# Refining an antibody Fv against the mitochondrial 10 kDa heat shock protein

The surface this antibody covered on the mitochondrial 10 kDa heat shock protein was a patch of β-strands and neighboring loops, with exposed hydrophobic side chains set among charged ones. All structures and binding outcomes here were computed, not measured.

Target sequence: IKFLPLFDRVLVERFTAETVTKGGIMLPEKSQGKVLQATVVAVGPGSVTQKGEIHPVSVKVGEKVLLPEYGGTKVILDDKDYFLFRDADILGKYVE

Starting Fv: VH: QVQLQQSDAELVKPGASVKISCKASGYTLPIFLMHWVKQKPEQGLEWIGYIAVYNGDTKYNEKFKGKATLTADKSSSTAYMQLNSLTSEDSAVYFCKMFPQRYWGQGTTLTVSS VL: DIVMTQSQKFMSTSLGNRVSVTCKASQNILAPLAWFQQKPGQSPKTLIYSASKRYSGVPDRFTGSGSGTDFTLTINNVQSEDLAEYFCQQEMMLPETFGGGTKLEIK

Predicted starting complex, target first:
């Protein structure tokens, strides 16, 4: 099964909070807090304007982004969690 | 399951060029980057660059600009790395690595010998 | 370029023990840090991504921790098949860079 984001949708991989304390004790996943930073893993072709032109998404695969506190749709591929957002809902990207 | 199949080992003379291939199959995300990595036993691992197989976009480590050229054939899901003006310093094992599905190819050994 | 330092090049342990492999970044990389295992004559195998997420098919005795500059791969209940070299890799900034590796020996 293959997944392609449609239109202006952007698939991301969230950064993960620490899962092990300094003493090596495993933290439960529910205690890891909200993660708002992510890496772009796939992008749709963009939205179509009224003139039929493609307005591409603002981010590229591999870029690091800041996500809104809420929203996004979880997508599970190969037992890994990804999240799908609209381009316009992504708050920003980190530049080098 | 993802498989990355690289082309066979190469023995070449200094000054020649070589083109190493990496064919991807079994992926669930057809939008992916193909990274290339050089490994020498005493010098460790170096990132060469990547190509976005779906659209041809590339990024290079400055150390390899002019040495490596990355291309791809989207229809066959194959990435290529051409290495030019080979010297003994280019002798290494070269790996491809997919992102975001983080699988590695089996490696291609390049030996540059007069 | 971000320098990734694995300060211990060799580690020796016994079956069933717990070992920790460390990796330090020369600057804050947040969480995009991978660990991979390489056995002699074999292709690398990704164990951990995003500092702490286990990759598909990786036993739960492998755990990753840390963020920012200090990262740790912990192997609990070491098995004979864990004889390998372990590398960290930062994926935050280009060029991506690698630790020098840590070879694990099992007595």
């Amino acid at each position: 099964i293959k997944f392609l984001p449609l239109f202006d949708r952007v698939l991301v991989e969230r950064f993960t909070a620490e899962t092990v304390t300094k003493g090596g004790i495993m933290l439960p996943e529910k205690s890891q807090g909200k993660v708002l930073q992510a890496t772009v893993v796939a992008v749709g072709p963009g939205s179509v304007t009224q003139k039929g032109e493609i307005h591409p998404v603002s981010v590229k695969v591999g870029e690091k982004v800041l996500l809104p506190e809420y929203g996004g749709t979880k997508v599970i591929l190969d037992d890994k969690d990804y999240f799908l957002f609209r381009d316009a809902d992504i708050l920003g990207k980190y530049v080098e | 399951q993802v498989q990355l199949q690289q082309s066979d080992a190469e023995l070449v003379k200094p000054g020649a060029s070589v083109k190493i291939s990496c064919k991807a199959s079994g992926y669930t995300l057809p939008i992916f980057l193909m990274h290339w990595v050089k490994q020498k036993p005493e010098q460790g691992l170096e990132w060469i660059g990547y190509i976005a197989v779906y659209n041809g976009d590339t990024k290079y480590n400055e150390k390899f600009k002019g040495k490596a050229t990355l291309t791809a054939d989207k229809s066959s899901s194959t990435a290529y790395m051409q290495l030019n003006s080979l010297t003994s310093e280019d002798s290494a094992v070269y790996f491809c690595k997919m992102f975001p599905q983080r699988y590695w190819g089996q490696g291609t050994t390049l030996t540059v010998s007069s | 370029d971000i320098v990734m330092t694995q300060s211990q090049k060799f580690m020796s342990t016994s079956l069933g023990n717990r070992v920790s492999v460390t990796c330090k970044a020369s600057q804050n990389i947040l969480a995009p840090l991978a660990w991979f295992q390489q056995k002699p004559g074999q292709s690398p195998k990704t164990l951990i991504y995003s500092a702490s997420k286990r990759y598909s098919g990786v036993p739960d005795r492998f755990t990753g921790s840390g963020s920012g500059t200090d990262f740790t791969l912990t192997i609990n209940n070491v098995q004979s098949e864990d004889l390998a070299e372990y590398f960290c890799q930062q994926e935050m900034m280009l060029p991506e860079t690698f630790g020098g590796g840590t070879k694990l020996e099992i007595k």

Numbering runs sequentially along each chain. Binder residues are labelled VH or VL, and unlabelled residues belong to the target.

## Round 1: VH Y27W + T28I

VH Tyr27 lay against Lys2, while VH Thr28 hydrogen-bonded to Asp78 and, backbone to backbone, to Phe3. With Y27W + T28I introduced, predicted affinity fell sharply. No reliable pose emerged. Isoleucine lacks the hydroxyl that suited Asp78, but the tryptophan's bulk could also have been responsible.

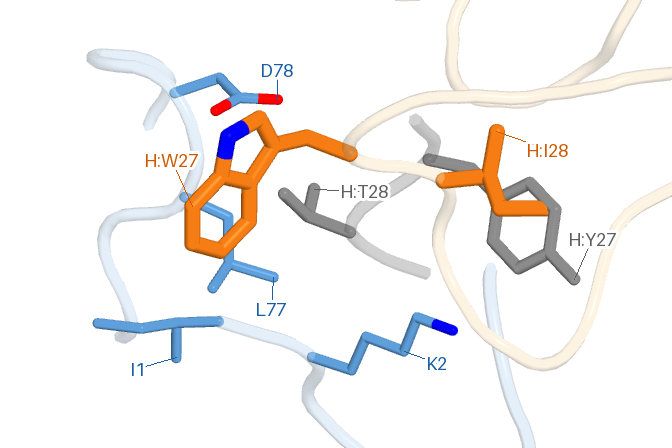
VH Y27W + T28I overlaid on the earlier pose near Lys2 and Asp78, with old side chains gray, new ones orange and target residues blue. Dashes in these pictures mark polar contacts in a single prediction; some don't hold up in repeat predictions, and the text doesn't count them.

## Round 2: VL P32V

VL Pro32 touched Phe15 and Lys64. The P32V variant's predicted affinity decreased. Valine kept Phe15 but lost Lys64, which may have outweighed the contacts gained elsewhere.

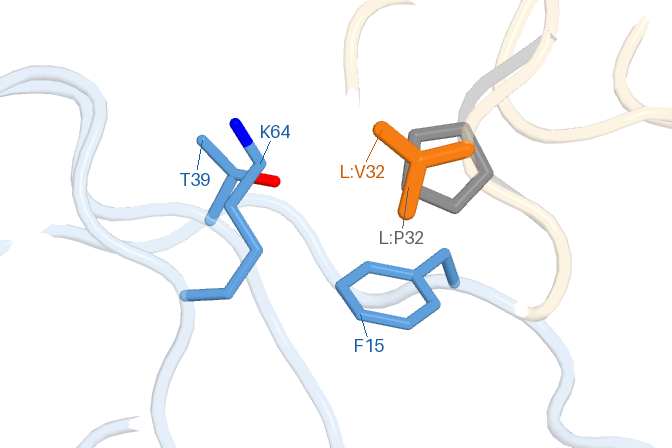
VL P32V beside Phe15, Thr39 and Lys64.

## Round 3: VH L33G + F99V

VH Leu33 rested on Val61, and VH Phe99 covered Thr39, Val41 and Val61. The L33G + F99V variant was modelled to engage the target far less strongly than the starting design. Its placement was uncertain. Shrinking both side chains probably left this hydrophobic patch poorly covered.

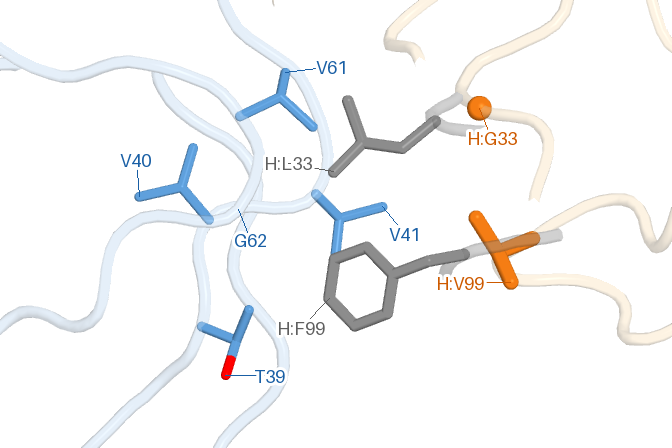
VH L33G + F99V near Thr39, Val41 and Val61.

## Round 4: VH F99Y

This replacement added just a hydroxyl to the VH Phe99 ring over Thr39, Val41 and Val61. It was strongly unfavorable for predicted binding, and no dependable pose was found. Burying a polar group against valines is a plausible cost.

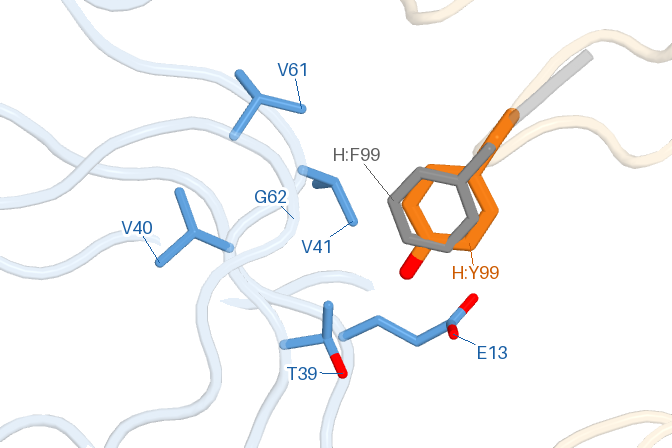
VH F99Y near Thr39, Val41 and Val61.

## Round 5: VL S56I

VL Ser56 only grazed Asp78. For the S56I variant, we'd expect binding on par with the starting design's. Isoleucine reached Asp79 and VH picked up contacts, but with no net benefit the serine stayed.

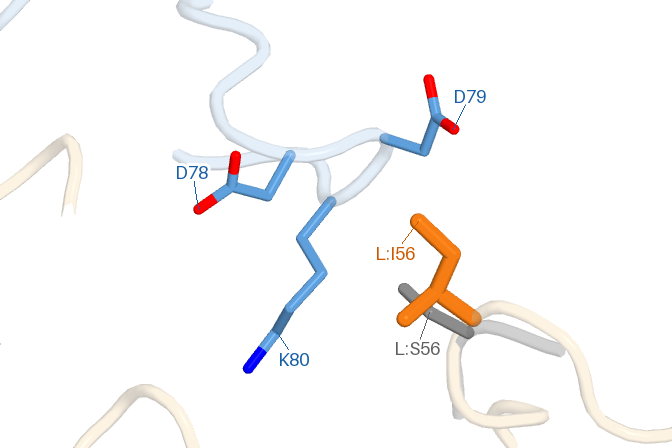
VL S56I beside Asp78, Asp79 and Lys80.

## Round 6: VH T28W + VL Y55L

VH Thr28 bonded to Phe3 and Asp78, and VL Tyr55 leaned on Lys80. With both replacements introduced, predicted affinity plunged. The complex could not be modelled convincingly. As in round 1, the threonine hydroxyl was gone, though losing the ring beside Lys80 may also have mattered.

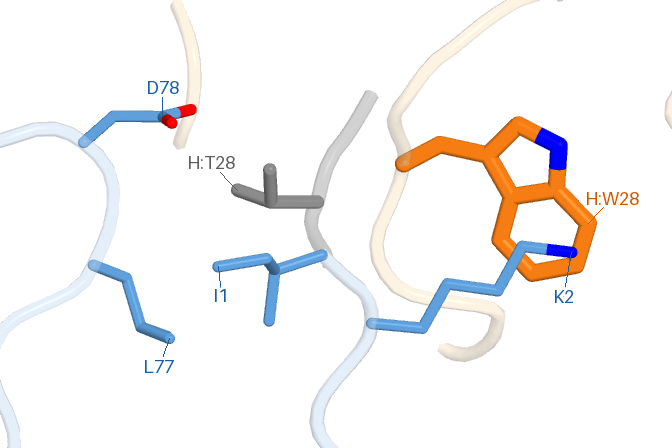
VH T28W near Lys2, Leu77 and Asp78.

## Round 7: VH Q101L

VH Gln101 hydrogen-bonded to Asp78. The Q101L variant's predicted affinity increased, making it the best design so far. Leucine lay against Asp78 instead. VH Phe99 lost Val61, but VH Tyr27 and VH Thr28 gained backbone hydrogen bonds to Lys2 and Asp78, and VH Leu29 reached Leu11. Better seating of CDR-H1 may have more than repaid the glutamine's bond.

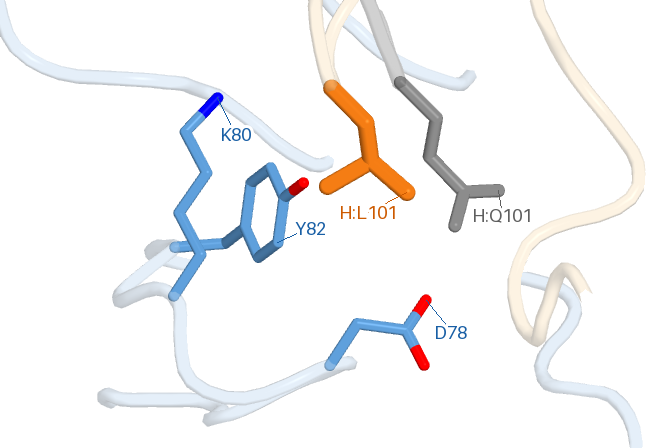
VH Q101L beside Asp78, Lys80 and Tyr82.

## Round 8: VH I31V

VH Ile31 spanned Leu4 and Ala42. The I31V variant was predicted to engage the target less strongly than the best design so far. Valine retained only Ala42, apparently being too short to reach Leu4.

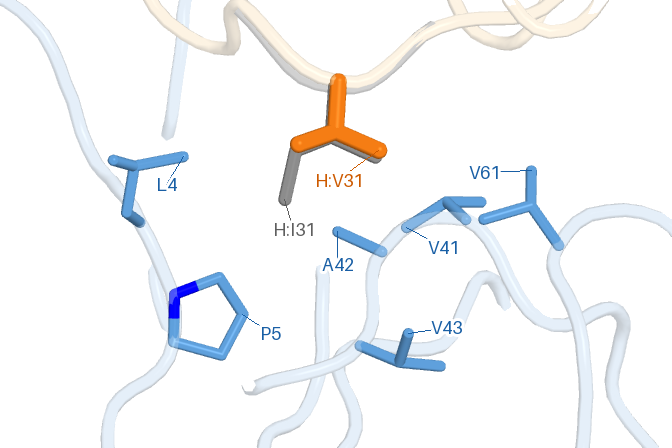
VH I31V near Leu4, Ala42 and Val43.

## Round 9: VL A31I

VL Ala31 sat against Phe15. A31I was computed to be unfavorable for binding. Isoleucine kept Phe15 and added Thr16, while VL Ser56 slipped off Asp79. These contacts offered no clear explanation.

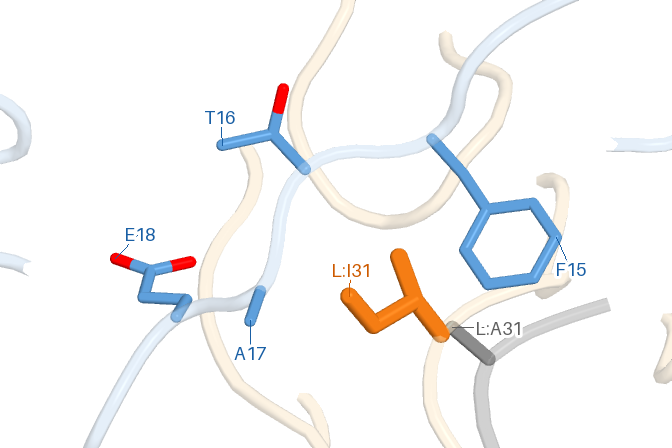
VL A31I beside Phe15 and Thr16.

## Round 10: VH L33F + Y50N

VH Leu33 pressed on Val61, which VH Tyr50 just brushed. For the L33F + Y50N variant, we'd expect much weaker binding than for the best design so far. It had no trustworthy pose. Phenylalanine may have crowded Val61, or removing the tyrosine may have left neighboring loops unsupported.

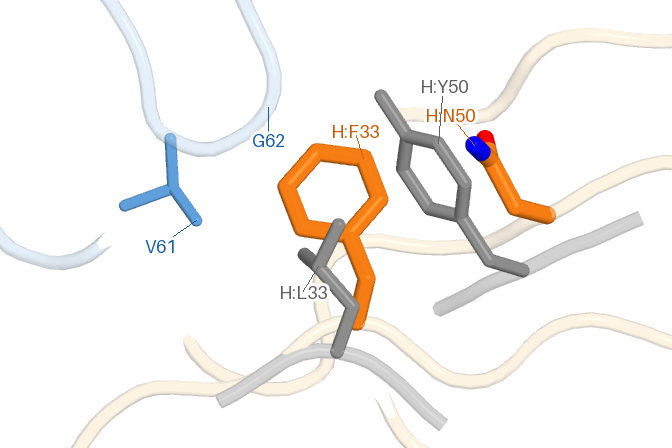
VH L33F + Y50N near Val61 and Gly62.

## Round 11: VH Y27F + VL P32A

VH Tyr27 made a backbone hydrogen bond to Lys2, and VL Pro32 contacted Phe15 and Lys64. With the pair introduced, predicted affinity fell steeply. Phenylalanine lost the Lys2 bond and merely skimmed Ile1 and Asp78, while alanine held only Phe15. VH Leu29 also left Ala42. Both chains seemed to loosen, so neither replacement could be singled out.

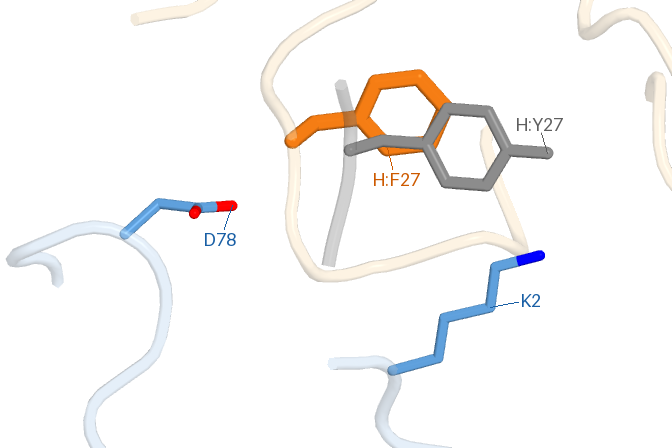
VH Y27F beside Lys2 and Asp78.

## Round 12: VL L94Y

VL Leu94 hydrogen-bonded through its backbone to the C-terminal Glu96. The L94Y variant's predicted affinity decreased greatly. No credible pose was obtained; perhaps the ring was too large for this spot.

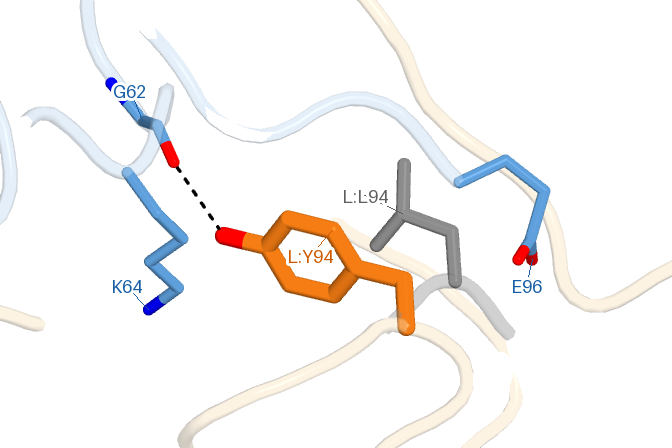
VL L94Y near Gly62, Lys64 and Glu96.

## Round 13: VL Y49M

VL Tyr49, a framework residue, lay against Glu13 and Lys80. The Y49M variant was modelled to engage the target much less strongly than the best design so far. Methionine touched the same residues, but VL Ser50 traded Phe15 for hydrogen bonds with Thr16, and VL Lys53 lost its bond to the Arg14 backbone. The rigid ring may have held CDR-L2 in position.

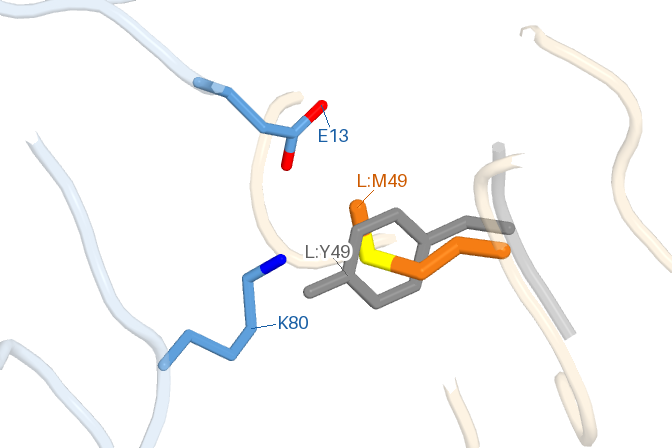
VL Y49M beside Glu13 and Lys80.

## Round 14: VL S50V

VL Ser50 nestled against Phe15. S50V proved unfavorable for predicted binding. Valine met Glu13 instead, and the VL Lys53 bond to Arg14 and the VH Thr28 backbone bond to Asp78 disappeared. A branched, nonpolar group beside a carboxylate probably fitted poorly.

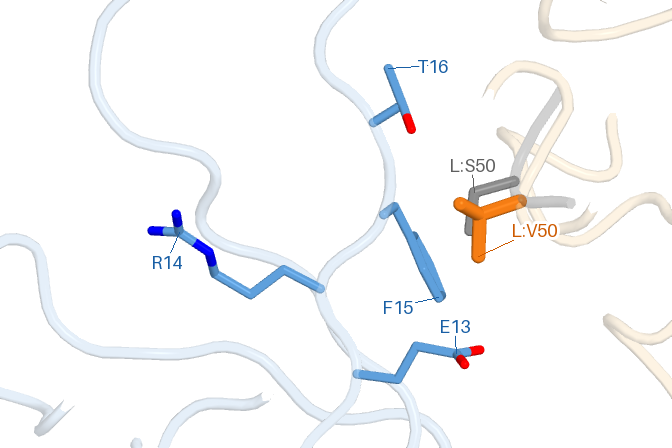
VL S50V near Glu13, Arg14 and Phe15.

## Round 15: VH I31Q + VL P32V

VH Ile31 touched Leu4 and Ala42, and VL Pro32 touched Phe15 and Lys64. For this variant, we'd expect stronger binding than for the best design so far, and both replacements were carried forward.

Glutamine preserved the isoleucine's contacts and added a hydrogen bond to the Val43 backbone, while valine again kept only Phe15. CDR-H1 gained contacts with Leu77 and Tyr82 but gave up others. Since P32V alone had hurt an earlier design, glutamine was the likelier contributor, although it was never tested separately.

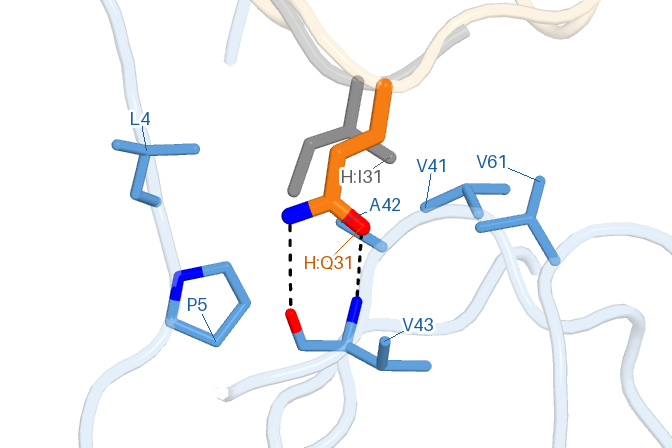
VH I31Q near Leu4, Ala42 and Val43.

## Round 16: VH P100L

VH Pro100 sat against Val41 and Tyr82, its backbone hydrogen-bonded to Lys80. With P100L introduced, predicted affinity dropped sharply and the pose became unreliable. Proline probably fixed the short CDR-H3 in a shape that leucine could not maintain.

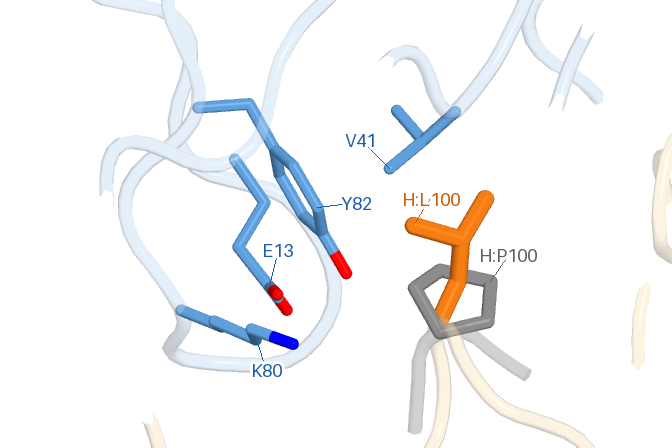
VH P100L overlaid on the earlier pose near Val41, Lys80 and Tyr82.

## Round 17: VL L30F + L94T

VL Leu30 contacted Phe15, and VL Leu94 by now scarcely reached Glu96. The L30F + L94T variant's predicted affinity increased, and it became the best design so far.

Phenylalanine covered Gln37 as well as Phe15, and threonine bonded to Glu96 through both backbone and side chain. VH Lys59 formed a salt bridge with Glu96, and VL Met92 gained a backbone bond to Lys64. Broader aromatic packing and a small polar partner for the acidic terminus may both have helped.

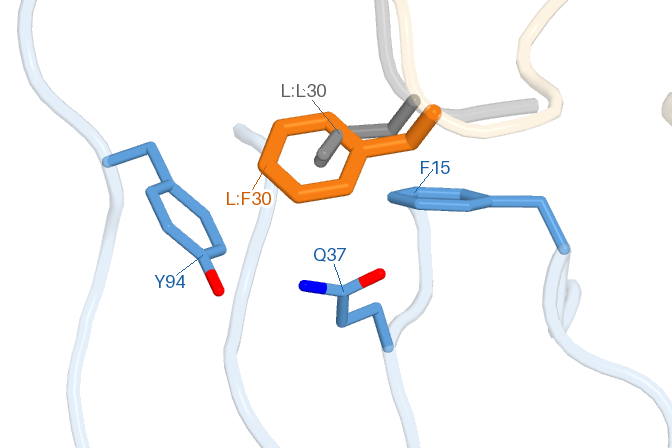
VL L30F beside Phe15, Gln37 and Tyr94.

## Round 18: VH L101W + R102Q

VH Leu101 lay on Asp78, and VH Arg102 formed a salt bridge with Glu13 despite the like charge of nearby Lys80. The L101W + R102Q variant was predicted to engage the target far less strongly than the best design so far. Tryptophan shifted to Lys80, glutamine found no stable partner, and contacts with Lys2, Leu11 and Tyr82 were lost. The missing salt bridge, the added bulk or both could account for this.

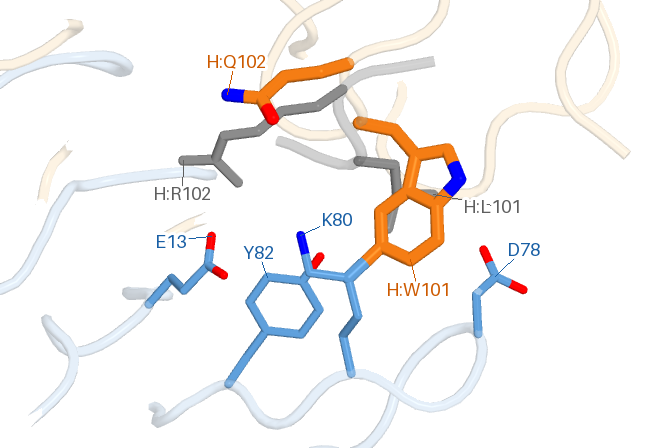
VH L101W + R102Q near Glu13, Asp78 and Lys80.

## The best design

The best overall came from round 17, carrying VH I31Q + Q101L and VL L30F + P32V + L94T. Its interface was modelled with confidence, and its predicted binding was far stronger than the starting design's.

Final Fv: VH: QVQLQQSDAELVKPGASVKISCKASGYTLPQFLMHWVKQKPEQGLEWIGYIAVYNGDTKYNEKFKGKATLTADKSSSTAYMQLNSLTSEDSAVYFCKMFPLRYWGQGTTLTVSS VL: DIVMTQSQKFMSTSLGNRVSVTCKASQNIFAVLAWFQQKPGQSPKTLIYSASKRYSGVPDRFTGSGSGTDFTLTINNVQSEDLAEYFCQQEMMTPETFGGGTKLEIK

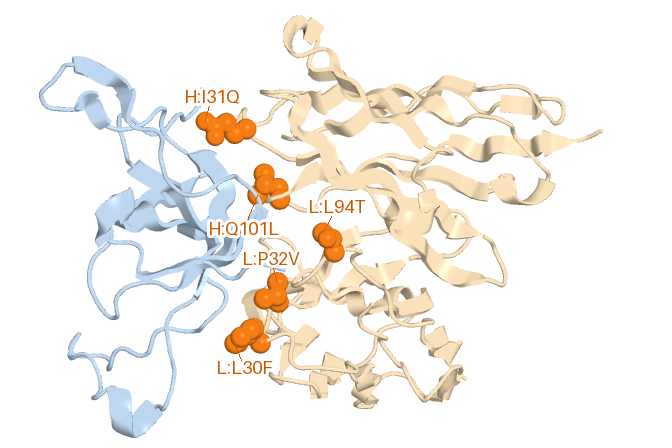
The final complex, with the target pale blue, the binder pale orange and side chains differing from the start as orange spheres.

## What this target wants

The predictions favored closely fitted nonpolar side chains over the strands: VH Phe99 on Thr39 and Val41, VH Pro100 on Val41 and Tyr82, and leucine at VH 33 on Val61. VH Leu29 covered Phe3, Leu11, Leu77 and Tyr82, though it was never varied. Leucine was preferred to glutamine at VH 101, and the ring of VL Tyr49 to methionine.

Around this core, the favored designs offered polar partners: VH Thr28 for Asp78, VH Arg102 for Glu13, and VL Thr94 with VH Lys59 for Glu96. VH 31 needed enough length to reach Leu4, with glutamine also bonding to the Val43 backbone. Phe15 was best served by VL Phe30 alongside small residues at VL 31 and 50. Several of these preferences rested on paired replacements and remain tentative.

The predictions argued against a hydroxyl on VH Phe99, leucine at VH 100, a bulky ring at VL 94 and larger hydrophobic residues at VL 31 or 50. They also disfavored every pair that disturbed VH Tyr27, Thr28, Leu33 or Arg102.